Shaping a helical minibinder against ArsD

A protein surface that mixes greasy side chains, exposed backbone and charged groups asks several things of a binder at once. The nonpolar parts gain from being covered, while polar groups that lose their water need new partners. This site on the arsenical resistance operon trans-acting repressor ArsD, from Bacillales, poses that problem for a minibinder of 65 residues. All structures and binding effects here are computed, not measured.

The target sequence: MRKIEIFDPAMCCPTGICGPSIDPELIRISIAVNNLKNKGIDIVRYNLGNEPDAFVANEIIRKLLTEKGPDVLPVVLVDGEVIKEKGYPTNAELAELTGMTEEELSQKPKVRLSLNVKK

The starting binder: SNKKKEKLLELLEIFANQARKNKGNKDKKRRIKEIMRMIYRFFARQGLADDFTEKDFEEFLKELD

Predicted structure:
Amino acid sequence: MRKIEIFDPAMCCPTGICGPSIDPELIRISIAVNNLKNKGIDIVRYNLGNEPDAFVANEIIRKLLTEKGPDVLPVVLVDGEVIKEKGYPTNAELAELTGMTEEELSQKPKVRLSLNVKK
Amino acid sequence: SNKKKEKLLELLEIFANQARKNKGNKDKKRRIKEIMRMIYRFFARQGLADDFTEKDFEEFLKELD
């Protein structure tokens, strides 16, 4: 089973929705990662502002930060190998890595009419 | 927690060296310092900054100019 690790830059909100700003790329990757997790794919994101120690614990990430600085982020690893720097994987790339379709990766969460409205 | 403190200090040192390498780029240096402040605040929230005050940290950041 492949492990996908995404090392995010420092940001206040990894979901892409942070105050008045909306970043469509961060929204896309958040949806894709959520869909992958729901299918049991081993995928994890680390945020430099929330999990900074992970960025030195991974020797490949530590070396990249040492050589290139924080502008190298985001960095994507698959089974410990760098597949992308300065960008998130596209849904096409994630589909190739995981066997999910792009349609499955882009499926937004449904509005749950049964939320706390009944309670 | 001593291992976590060591990693956080190491990360701050990595970014300090990156700031020193970028003396001619004020915007990049400013962005690196903001990242270092976020790391310090995480450090302080974890209770790992008892011997390294925010004043000491800001003086350290000034040395990177």

In the starting model, the binder's first helix lies across target P52, V56 and L65, while its second reaches target A10, L48, P52, P70 and D71. Each step makes several substitutions in the baseline, the best binder so far.

Step 1 changes L to M at position 8, L to W at 11, Q to K at 18 and R to S at 31, which is expected to lower affinity sharply. No reliable bound structure emerges. Previously, binder L8 and L11 covered target P52, binder Q18 hydrogen-bonded to target backbone, and binder R31 paired with target D71. Crowding and a lost charge pair are both plausible causes.

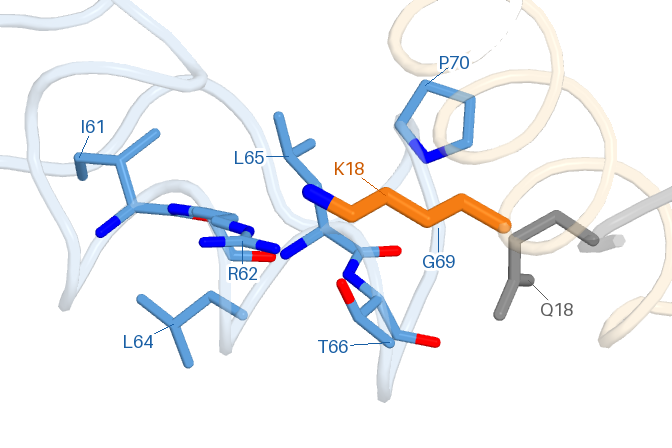
Q to K at position 18 is overlaid on the earlier pose, with the old side chain gray, the new one orange and target residues, including T66 and G69, blue. Each close-up shows one of several predicted models, with close polar atoms joined by dashes; a bond that most other predictions lack is treated as absent in the text.

Step 2 evaluates R to P at position 31, I to H at 32, I to Q at 39 and F to I at 42, which badly hurt predicted binding. The binder cannot be placed with confidence. Proline removes the charge facing target D71 and may disrupt the second helix, while nonpolar contacts with target P70 and P52 are also at risk.

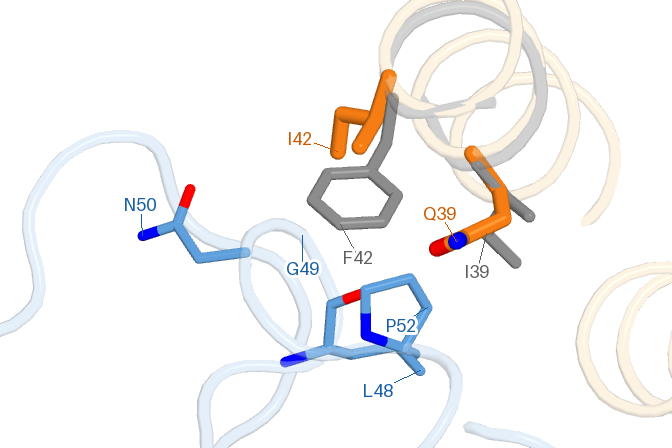
F to I at position 42 and I to Q at 39, overlaid on the earlier pose near target N50 and P52.

Step 3 looks at K to Q at position 7, L to F at 12 and I to V at 39, and the prediction is stronger binding. Binder Q7 keeps target V56 but leaves D53. Binder V39 rests on target P52, which isoleucine only grazed, and binder F12 has no lasting target contact. A better fit at the proline may contribute. All three substitutions enter the baseline.

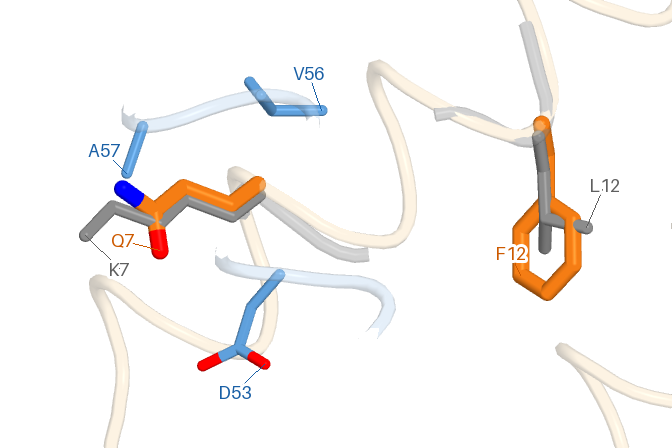
K to Q at position 7 and L to F at 12, with target D53 and V56.

In step 4, Q to W at position 18, I to D at 32 and Y to W at 40 are expected to lower affinity. Binder W18 adds a hydrogen bond to the backbone of target L65 and spreads over K68 to P70. Binder D32 largely gives up isoleucine's contact with target P70, and binder W40 stays outside the interface. These contacts identify no clear cause.

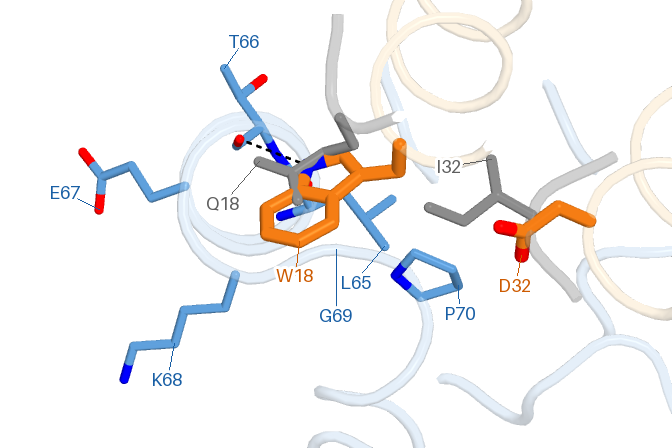
Q to W at position 18 and I to D at 32, with target L65 through P70.

Step 5 tests K to L at position 4, I to A at 32 and F to Y at 42, which greatly hurt predicted binding. The old side chains met target D53, P70 and the N50/P52 patch, respectively, and the variant has no dependable pose. Tyrosine's hydroxyl may be costly to bury, though its effect is not isolated.

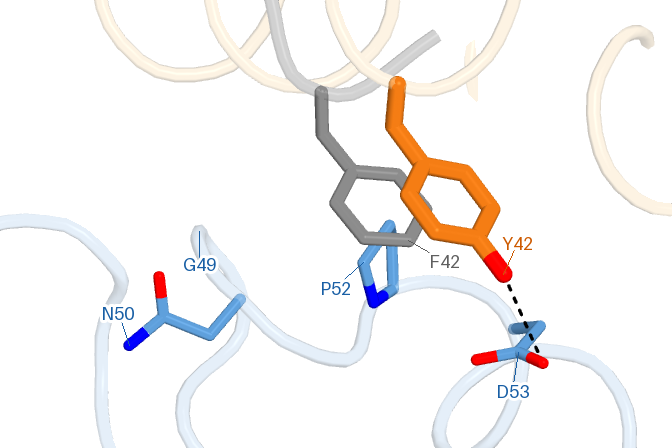
F to Y at position 42, with target N50, P52 and D53.

For step 6, with K to D at position 4, L to F at 11, I to S at 14 and R to Y at 31, the prediction is weaker binding. Binder F11 shifts from target P52 toward F55 and L65, while binder S14 trades packing on target L65 for a hydrogen bond to T66. Binder D4 loses target D53, and binder Y31 cannot form the salt bridge to target D71. The gains apparently fail to cover the losses.

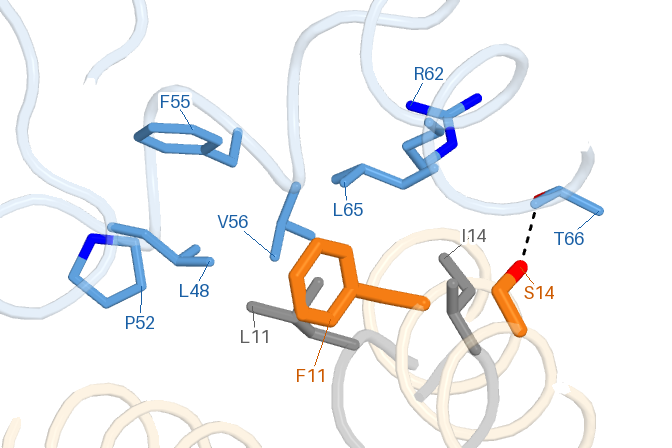
L to F at position 11 and I to S at 14, with target F55, V56, L65 and T66.

In step 7, Q to L at position 7, V to I at 39, K to E at 55 and F to L at 60 are expected to lower affinity greatly. Binder L7 touches target D53 as well as V56, and binder I39 still meets target P52. The other two positions, in the third helix, make no steady target contact. The interface does not explain the drop.

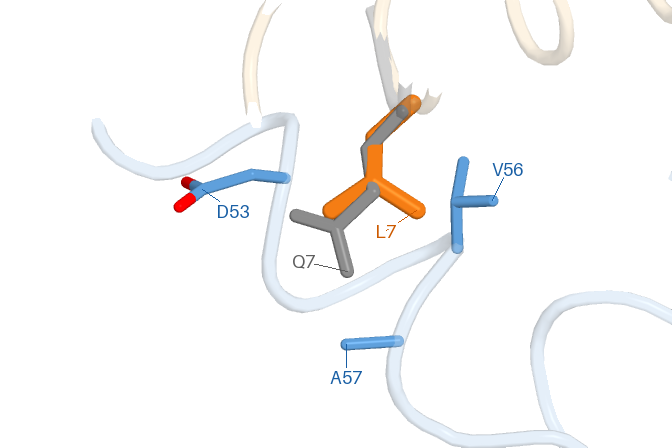
Q to L at position 7, with target D53, V56 and A57.

Step 8 evaluates Q to L at position 7, L to P at 8, L to A at 11 and I to H at 14, which severely hurt predicted binding. This face of the first helix covered target P52, D53, V56 and L65, and no convincing complex remains. Proline can break a helix, and alanine and histidine probably offer poorer nonpolar cover.

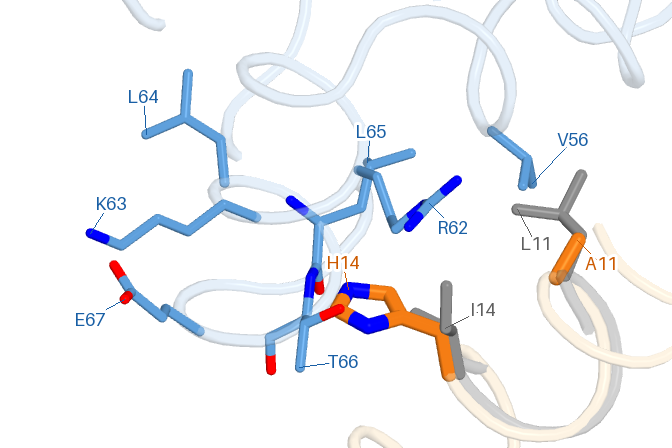
I to H at position 14 and L to A at 11, overlaid on the earlier pose near target V56 and L65.

Step 9 brings K to M at position 4, Q to E at 7 and F to L at 15, and the prediction is much weaker binding. Binder M4 still touches target D53, but binder E7 puts a negative charge near that aspartate, suggesting repulsion. The smaller binder L15 keeps target P70 while losing L48 and L65.

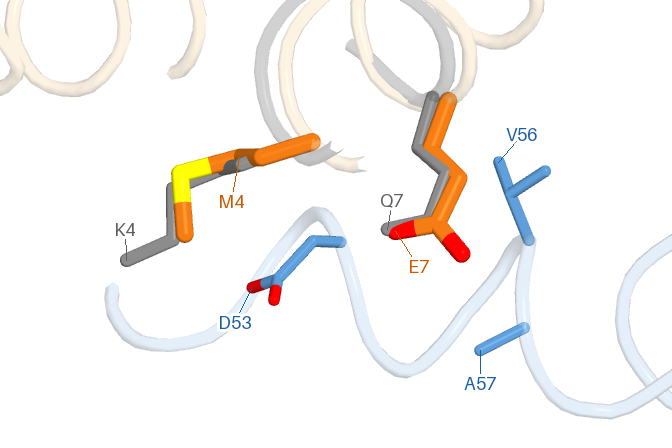
Q to E at position 7 and K to M at 4, with target D53 and V56.

In step 10, F to L at position 15, Q to W at 18 and K to I at 33 are expected to raise affinity. Binder Q18 reached only target T66 and G69, whereas the tryptophan hydrogen-bonds to the backbone of target L65 and T66 and lies across E67 to P70. A broad ring carrying a hydrogen-bond donor plausibly suits this exposed backbone. Binder L15 again keeps only target P70, and binder I33 is outside the interface.

This becomes the baseline. Both W18 and L15 appeared earlier in losing binders, a reminder that a group's outcome is no verdict on each member.

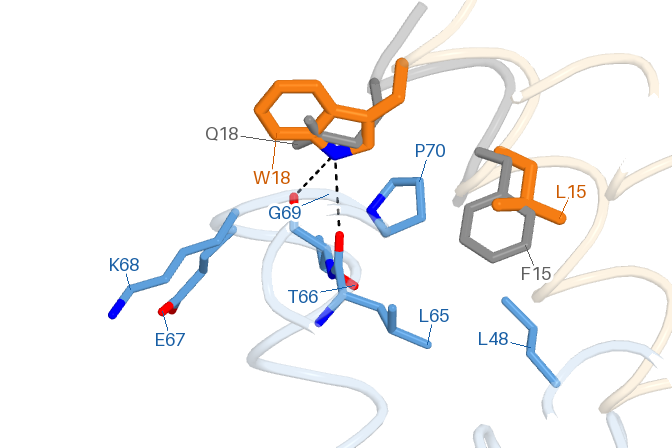
Q to W at position 18 and F to L at 15, with target L48 and L65 through P70.

Step 11 tests K to M at position 4, E to L at 10, L to T at 15 and E to Q at 34, which badly hurt predicted binding. The pose becomes uncertain. Binder K4 and E10 had formed salt bridges with target D53 and R62, and binder L15 and E34 touched target P70 and M11. Lost charge pairing may matter, as may threonine's weaker preference for helices.

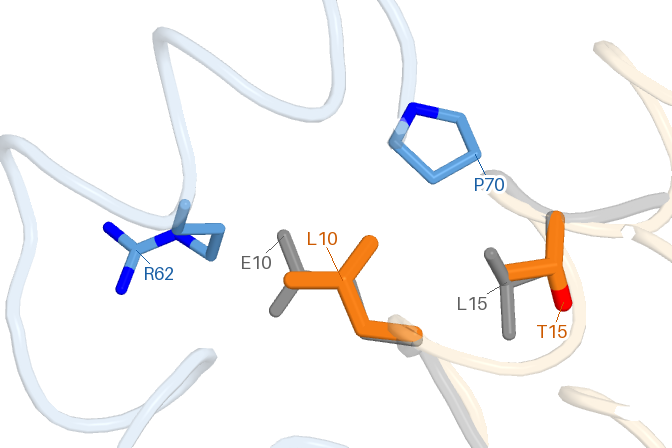
E to L at position 10 and L to T at 15, with target R62 and P70.

Step 12 looks at K to L at position 4, I to D at 32, F to R at 52 and K to R at 55, and the prediction is stronger binding. Binder L4 replaces the salt bridge to target D53 with simple packing, while position 32 skims target P70 before and after. Neither new arginine, in the third helix, holds the target, and binder L15 slips off target P70. The contacts leave the gain unexplained, but all four substitutions join the baseline.

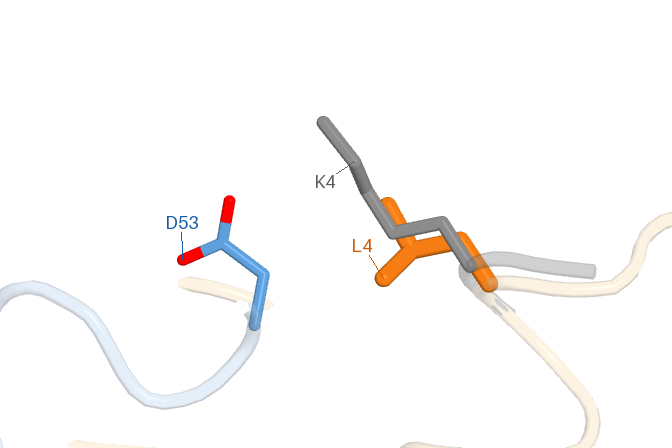
K to L at position 4, with target D53.

In step 13, L to F at position 11, D to N at 32 and F to M at 42 are expected to lower affinity steeply. No trustworthy pose is found. Binder L11 sat on target V56 and binder F42 on target P52 and D53. Both replacements remain nonpolar, which suggests that shape matters too.

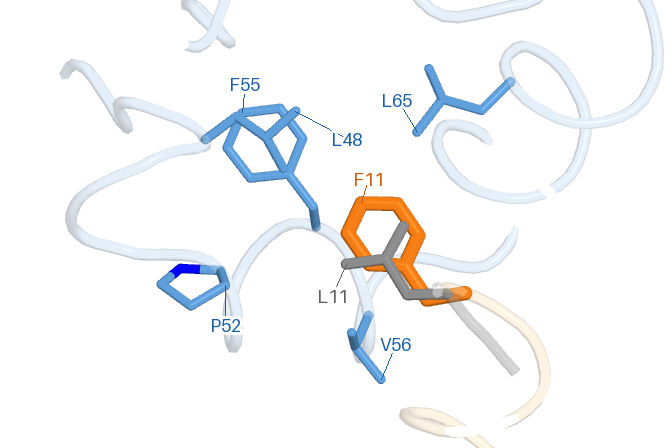
L to F at position 11, with target P52, F55, V56 and L65.

Step 14 evaluates K to H at position 28, R to D at 31 and D to W at 32, which greatly hurt predicted binding. The salt bridges from binder K28 and R31 to target D71 vanish. Binder W32 settles on target P70, but binder I35 loses target L48 and P70. Leaving the target's aspartate without positive partners is a likely cost.

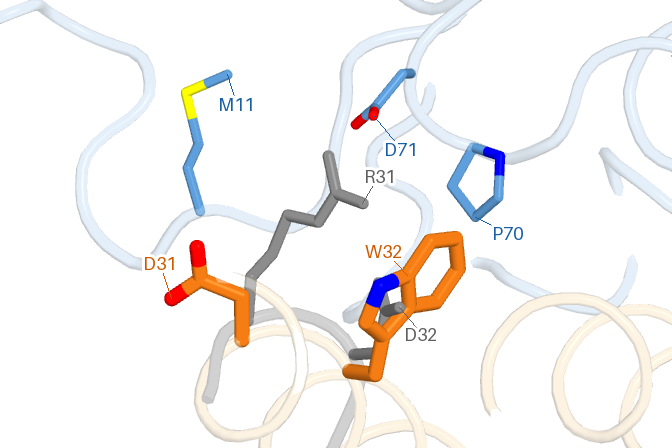
R to D at position 31 and D to W at 32, with target P70 and D71.

For step 15, with L to V at position 8, R to K at 31, I to W at 35 and M to T at 38, the prediction is much weaker binding. Binder K31 preserves the bridge to target D71, and binder W35 gains target P9 but loses L48. The shorter binder V8 and T38 hardly reach target P52 and G49, so poorer packing may be responsible.

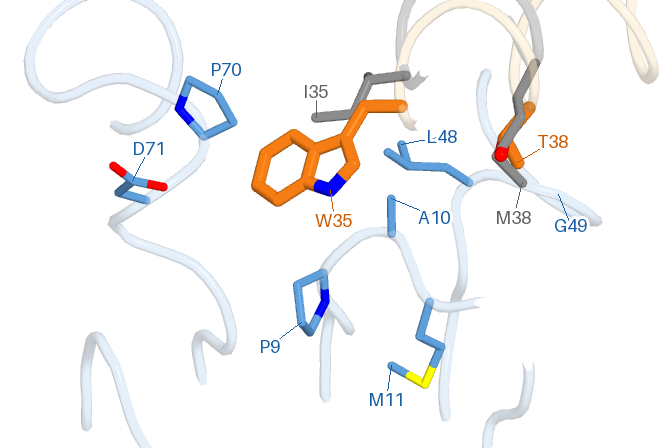
I to W at position 35 and M to T at 38, with target P9, A10, L48 and G49.

In step 16, L to V at position 8, E to Y at 10 and F to K at 42 are expected to lower affinity sharply. The complex cannot be modelled reliably. Binder E10 only brushed target R62, but binder L8 and F42 both covered target P52. A shorter side chain and a charged one probably shelter that nonpolar ring poorly.

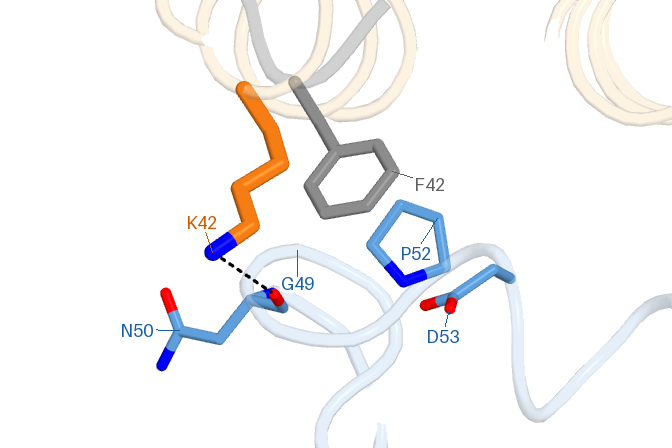
F to K at position 42, with target N50, P52 and D53.

Step 17 tests Q to L at position 7, E to S at 34 and F to L at 60, which neither clearly help nor hurt predicted binding. Binder L7 keeps target V56 and adds R62, binder S34 loses target M11, and position 60 remains outside the interface. The baseline stays. Binder L7 and L60 also appeared in step 7, so that loss may reflect their companions or the earlier background.

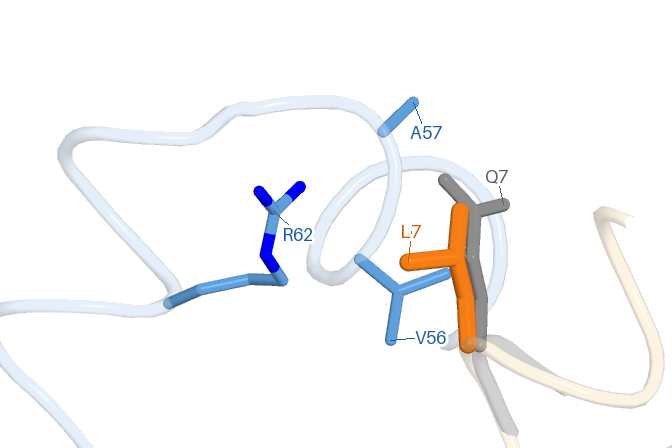
Q to L at position 7, with target V56, A57 and R62.

Step 18 looks at Q to D at position 7, E to Y at 34 and I to F at 35, and the prediction is about the same binding. Binder D7 keeps target V56, binder Y34 moves from target M11 to A10, and binder F35 adds target P9 while retaining A10, L48 and P70. Extra contact brings no evident gain, and an acid at position 7 is tolerable in this combination. The baseline is unchanged.

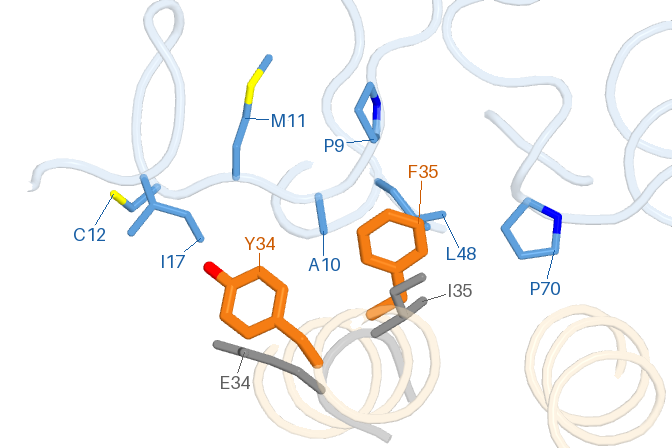
I to F at position 35 and E to Y at 34, with target P9, A10, L48 and P70.

The best design is the one from step 12, which also carries the substitutions of steps 3 and 10. It is predicted to bind far better than the starting binder.

Its sequence: SNKLKEQLLELFEILANWARKNKGNKDKKRRDIEIMRMVYRFFARQGLADDRTERDFEEFLKELD

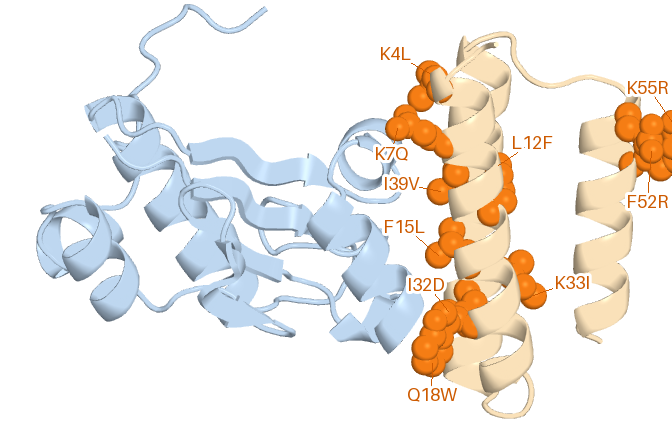
The whole final complex, with the target pale blue, the binder pale orange and side chains that differ from the start as orange spheres.

The predictions favor a binder with a well-fitted nonpolar center. Binder L8, V39 and F42 gather around target P52, binder L11 and I14 cover target V56 and L65, and binder I35 and M38 span target A10, L48, G49 and P70. Beside this center, they favor tryptophan at binder position 18 against the target backbone at L65 and T66, and positive side chains at binder positions 28 and 31 facing target D71. Binder positions 7 and 34 appear more permissive.

The predictions discourage proline in the contact helices, removing the positive charges near target D71, and shortening binder L8 or M38. Every variant that replaces binder L11 or F42 also fares worse. Because the substitutions always come in groups, these preferences remain inferences from combinations.